Target, a DUF7336 domain-containing protein from Nitrospirillum (possibly a single domain of it): MNTVYLLYHCYSTEYGENQKMIGVFSDYGKCQHAIEEISDKPGFVDHIDGFNIVEIPMDKTKSDFYLTLIED

Starting design, a minibinder of 91 residues: SEKLEEIFAAAEYLFERYEEMSPEEAYNELTFIMEELKEALEEEGASEEAQFLVDNLMELFESEEATKETVQLFIQVLLHIVYNFIQELQQ

Structure prediction before any mutation:
């Protein structure tokens, strides 16, 4: 296993941003399938563009890691 | 949560040190930290979805060999997950 995929869902309101981690996947296709399964559910159907996939590769340096974490 | 911040710090320390440890030592330490996270979430009454997410992480990790590459990958994943829960519970 060389990569892990984190699935988030994020949307903005007048009071700020809402972000939730949905799942952890070993395969991009499993991640896409999970999106398809929940896209029509309450909380997601009105914010389809809120899904975000974060790829965690094996070769990222510690410095690059913290930059990725902070940008959220 | 004070406990989640301690877990985050432990994972950060392992990220600094894992290359100087044997692969087995680093793998076992990471397993221990993941178990601590699960216990902390249960004690704080985390949602079933949050607990399932951590179970899933642990299952993926347990399927992998004790290598430095596996440890490096899963430390990063763990840091993202703990950071997520710290942010979620501070709101």

The site on the target combines nonpolar strand residues, including V4, L6, M21, V24 and I56, with a helix bearing K62, F65, Y66 and L69. Loops contribute M1 and M58, and E17 to K20 form a polar stretch of strand. All structures and binding effects described here come from computational prediction rather than measurement. Each step makes one or more substitutions in the template, the best binder so far.

What does E16N do in binder helix 1, where E16 forms a salt bridge with target K62?

Predicted affinity stays about the same, and the starting design remains the template. The shorter, neutral N16 only grazes target K62, which suggests that the salt bridge adds little. Charge pairs often do, because water competes for both partners.

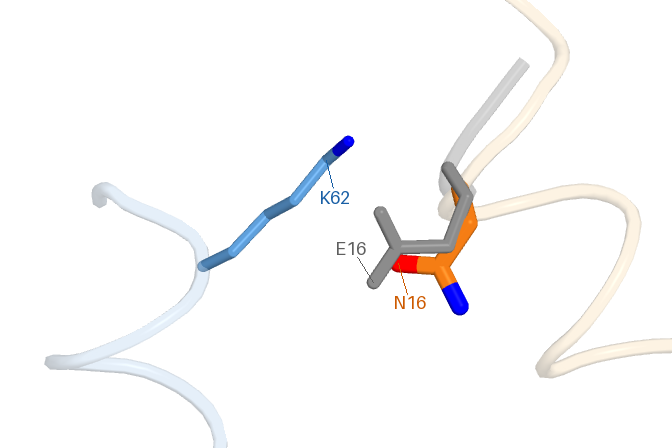
E16N beside target K62, with the old side chain in gray, the new one in orange and the target in blue. Each close-up shows one of several predicted models, with close polar atoms joined by dashes; the text counts only contacts that most of the models share.

In binder helix 4, I81 rests against target M21 and Y83 against target L69. How does I81L+Y83E fare?

The variant scores below the template and is set aside. L81 still reaches target M21, but E83 has no lasting partner. Binder F8 also loses target L69, and Q76 loses its hydrogen bond to the backbone of target P57. Placing a carboxylate beside a leucine is a plausible cause, although the two substitutions are not tested separately.

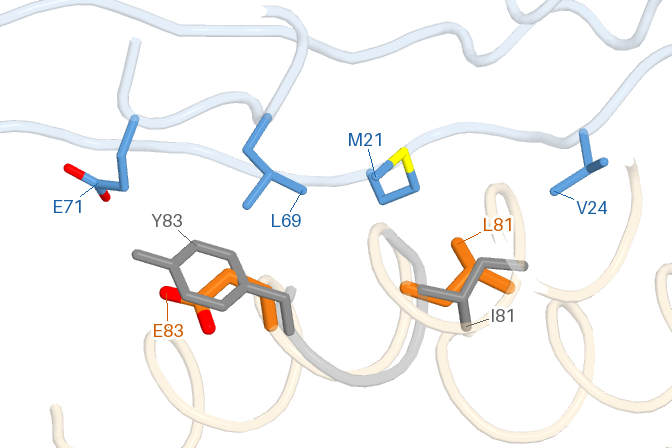
I81L+Y83E with target M21, V24, L69 and E71.

Binder L73, also in helix 4, lies among target M1, N2, T3, V4, I56 and M58, while Y83 meets target L69. What follows from L73E+Y83D?

Predicted affinity decreases sharply, so the template stands. No reliable bound arrangement emerges from which to read new contacts. Burying a charge at position 73, in largely nonpolar surroundings, would probably be costly, and D83 may add to the damage.

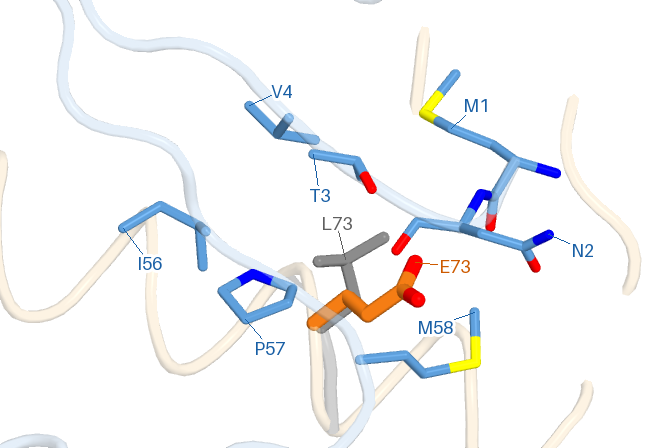
L73E laid onto the earlier design's pose, among target M1, V4, I56 and M58.

What happens with L60D+V77W, given that L60 in binder helix 3 touches target V24 and F25, and V77 in helix 4 touches target V4 and I56?

This design is predicted to bind far worse and is dropped. Its placement on the target is uncertain. Aspartate would bring charge to a hydrophobic patch, and tryptophan may be too bulky for the space valine fills. Either or both could be responsible.

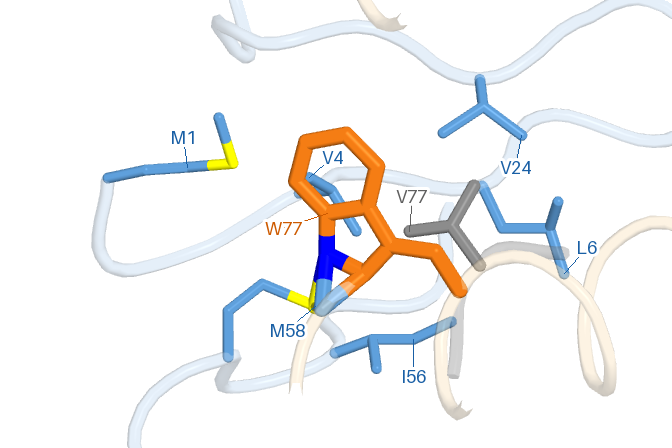
V77W with target V4, L6, V24 and I56.

E16H+L73E changes the binder's salt-bridge partner for target K62 and the leucine lying against target V4, I56, M58 and their neighbors. How does it compare with the template?

It is a much poorer predicted binder, with no dependable model of the complex, and is not kept. Position 16 has already tolerated asparagine, while both designs containing L73E fall steeply. That points toward the glutamate, though histidine at 16 is never examined alone.

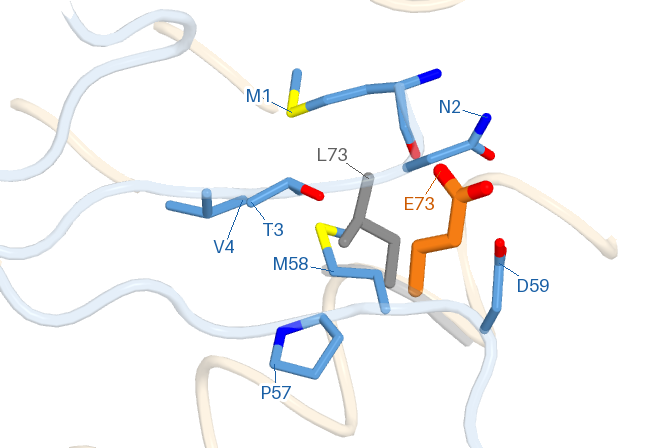
L73E with target M1, T3, V4 and M58.

Further along binder helix 4, Y83 contacts target L69 and N84 contacts target M21. What is the effect of Y83K+N84L?

Predicted affinity increases, and this design becomes the template. K83 still lies against target L69, while L84 touches target Y8 as well as M21 and hydrogen bonds through its backbone to target Q19. Elsewhere, binder H80 gains target V54 and N56 loses its bond to the backbone of target V24, among other shifts. Leucine probably suits this nonpolar spot, and lysine's long carbon chain may stand in for the tyrosine ring, but the credit belongs to the pair.

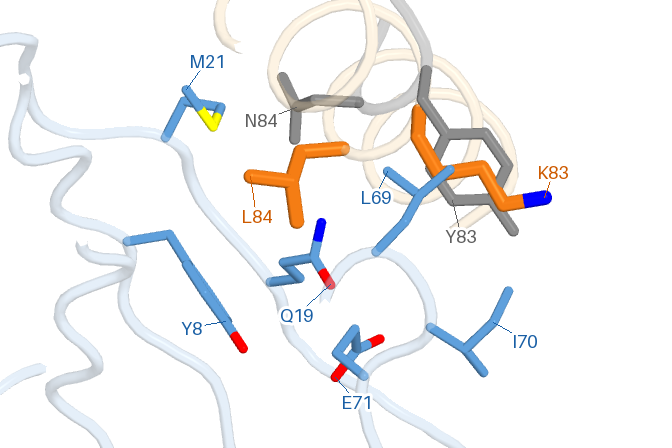
Y83K+N84L with target Y8, Q19, M21 and L69.

E12 in binder helix 1 hydrogen bonds to target Y66, and L57 in helix 3 just brushes target V24. Where does E12L+L57Q land?

It is inferior by the score, leaving the template as it is. L12 leans on target Y66 without the hydrogen bond, and Q57 stays at the fringe of target V24. The lost bond may matter, or glutamine may disturb the binder's own packing.

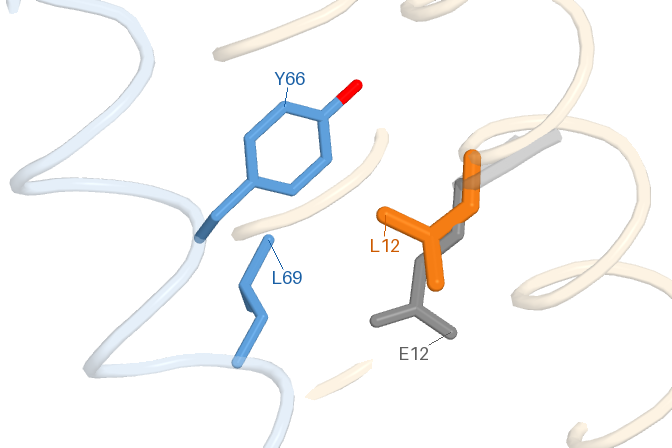
E12L with target Y66 and L69.

What comes of H80M, at a position in binder helix 4 surrounded by target L6, V54, I56, F65 and L69?

The variant is predicted to bind better, and H80M joins the template. M80 touches target L6, V54 and L69, and binder K83 gains a hydrogen bond to the backbone of target L69. Although methionine's contacts are less widespread, a flexible, nonpolar chain probably fits this hydrophobic cluster better than a polar ring that must shed water to enter it.

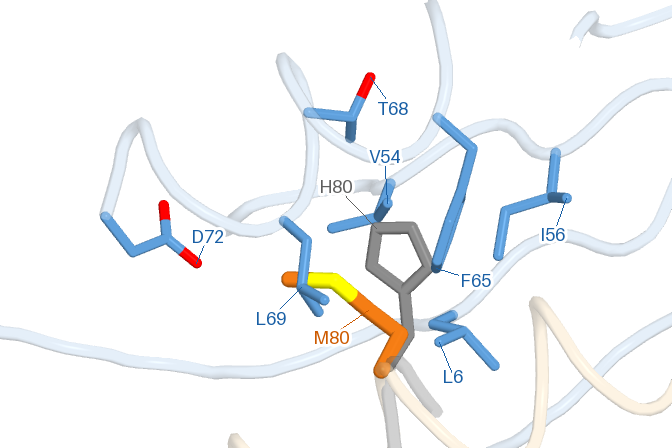
H80M among target L6, V54, I56, F65 and L69.

Near the end of binder helix 4, E88 lies along target Q19 and K20 and hydrogen bonds to the backbone of target M21. How does the design respond to E88Q?

It scores far below the template, so E88 stays. Q88 bonds to the backbone of target Q19 instead, the contacts with target K20 and M21 disappear, and binder Q87 loses its hydrogen bond to target Q19. The two side chains are nearly the same size, so the likely difference is the carboxylate, a strong hydrogen-bond acceptor that may also benefit from the nearby lysine's charge.

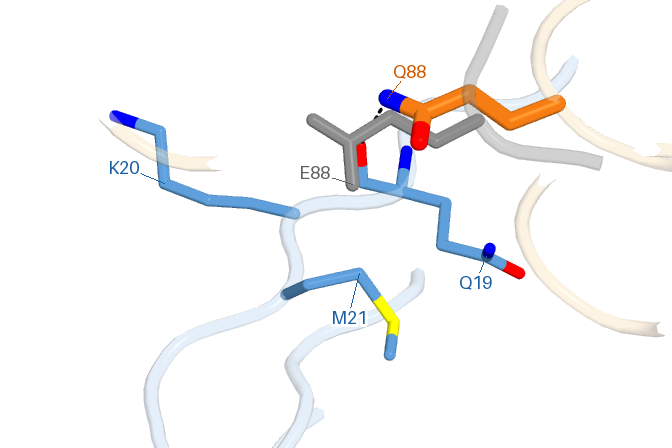
E88Q with target Q19, K20 and M21.

Binder A50, in helix 3, has no consistent contact with the target. What does A50T bring?

The score is essentially level, and the substitution is not carried forward. T50 finds no stable partner either, so this small change probably goes unfelt at the interface.

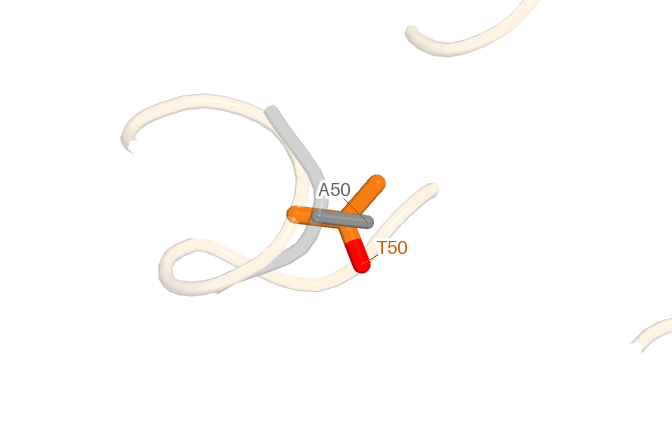
A50T, with no target residue close enough to be drawn.

In binder helix 4, F74 sits against target M1. What is the result of F74D?

Predicted affinity decreases greatly, and the template keeps F74. The variant cannot be placed on the target with any certainty. The modest contact with target M1 hardly explains so large an effect. The ring may also support the binder's fold, a role poorly served by a charged residue with low helix propensity.

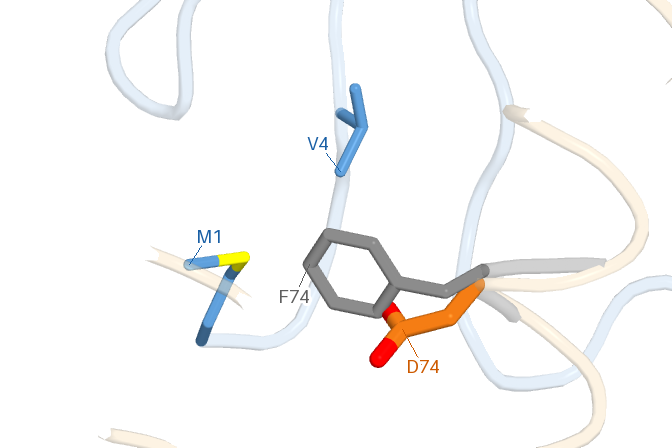
F74D laid onto the earlier design's pose, beside target M1 and V4.

F52 in binder helix 3 makes no regular contact with the target, while Q76 in helix 4 meets target I56 and F65. How does F52G+Q76M turn out?

The pair is superior by the score and enters the template. M76 touches the same target residues, and G52 stays out of contact. Methionine plausibly matches isoleucine and phenylalanine better than a polar amide does, though an indirect contribution from F52G cannot be excluded.

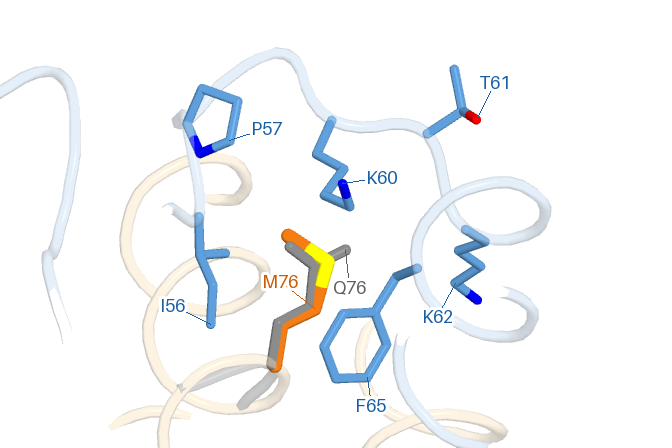
Q76M with target I56, P57, K62 and F65.

What about L53A+Q87K, where L53 in binder helix 3 covers target M21, G23 and V24, and Q87 in helix 4 hydrogen bonds to target Q19?

Predicted binding is much the same, and the template is retained. A53 keeps target M21 and G23 but not V24, and K87 touches target Q19 without the hydrogen bond. Binder M80 gains target T68 and I81 gains target M21, so small gains may offset small losses.

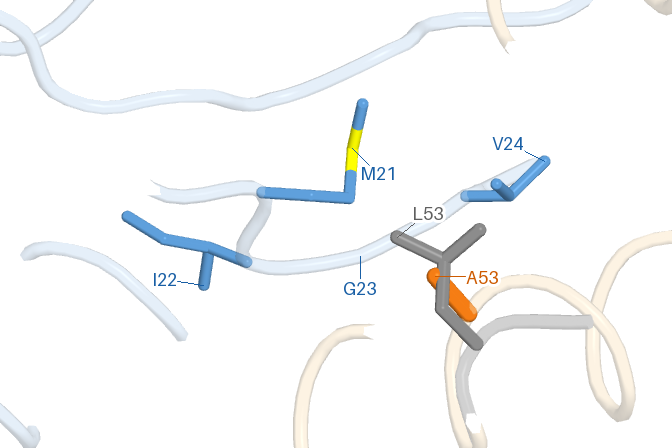
L53A with target M21, I22, G23 and V24.

F8 in binder helix 1 touches target L69, and E49 in helix 3 has no settled partner on the target. What does F8L+E49M do?

It gives a poorer predicted binder, which is discarded. L8 no longer reaches target L69, while M49 picks up target K20 and I22. Binder K83 loses a salt bridge with target D72, and Q87 loses its bond to target Q19. These losses appear to outweigh the new packing.

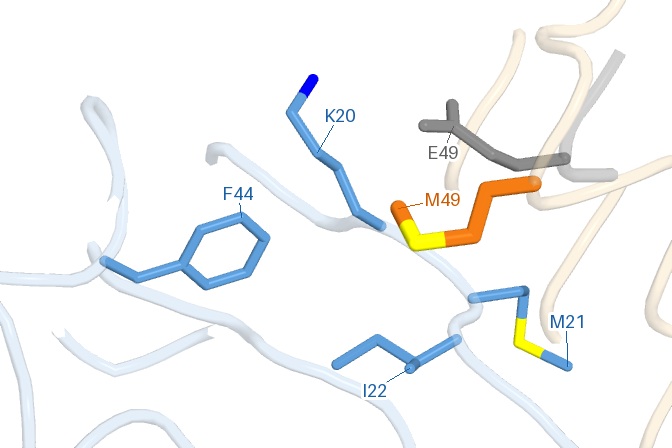
E49M with target K20, M21, I22 and F44.

How does E49V perform alone, replacing that same helix 3 glutamate with no regular target contact?

It scores about even with the template and is not adopted. V49 reaches target I22, but binder M80 loses target V54 and K83 loses its salt bridge with target D72. Nonpolar contact from position 49 thus seems to offer no net gain. The result also casts suspicion on F8L in the previous step, although valine and methionine need not behave alike.

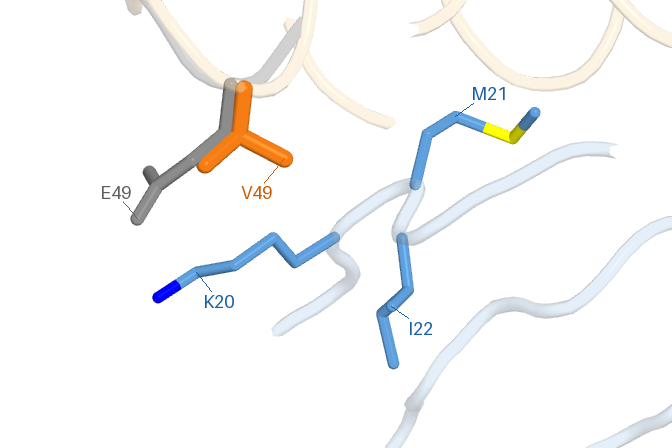
E49V with target K20, M21 and I22.

In the current template, L73 of helix 4 nestles against target V4, I56 and M58. What happens with L73F?

The variant is predicted to bind worse, so leucine stays. F73 keeps those partners and adds target M1, T3 and P57, but binder E69 loses target M58 and Q72 loses its hydrogen bond to the backbone of target K60. The larger ring may push its neighbors off the target, so wider contact need not mean a better fit.

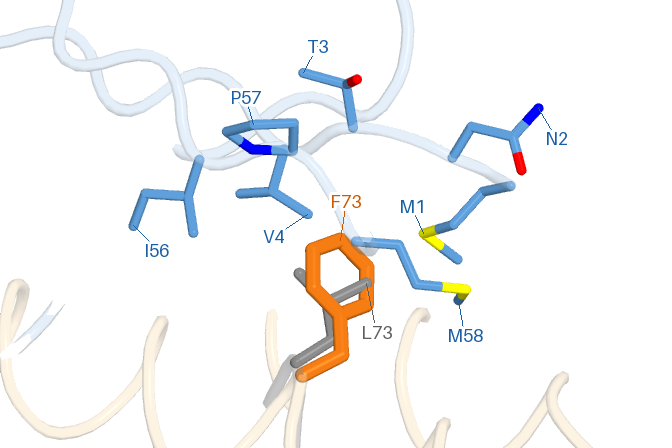
L73F among target M1, T3, V4, I56, P57 and M58.

The best design overall carries F52G+Q76M+H80M+Y83K+N84L. It is predicted to bind far better than the starting design, and its interface is modelled with confidence.

Final sequence: SEKLEEIFAAAEYLFERYEEMSPEEAYNELTFIMEELKEALEEEGASEEAQGLVDNLMELFESEEATKETVQLFIMVLLMIVKLFIQELQQ

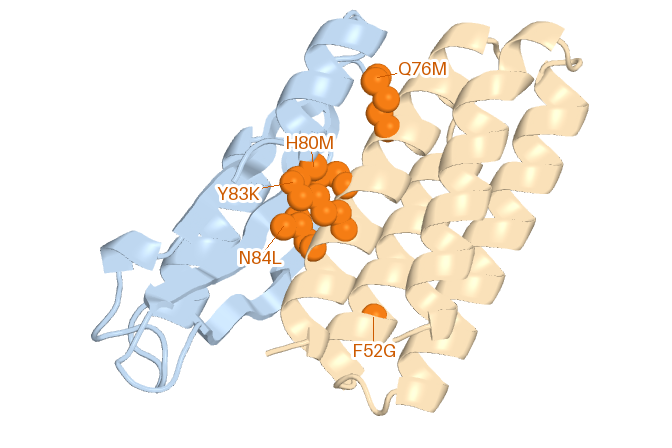
The whole final complex, with the target in pale blue, the binder in pale orange and side chains that differ from the start as orange spheres.

The predictions favor a binder whose helix 4 lays a well-fitted nonpolar face across the target's strands and helix. That means leucine at 73 against target V4, I56 and M58, methionine at 80 against target L6, V54 and L69, and phenylalanine at 74 beside target M1. Paired substitutions also support methionine at 76, lysine at 83 and leucine at 84, and argue less directly for keeping binder F8, L60 and V77. At the polar end of the site, glutamate is strongly preferred to glutamine at 88, where it meets target K20 and the backbone of M21.

The predictions disfavor acidic residues on the nonpolar face, most clearly at binder position 74, very probably at 73, and possibly at 60 and 83. They also disfavor extra bulk at 73 and perhaps at 77. Binder positions 16, 49, 50, 53 and 87 each accept at least one substitution with little net change, so the priority is matching side-chain size and polarity along helix 4.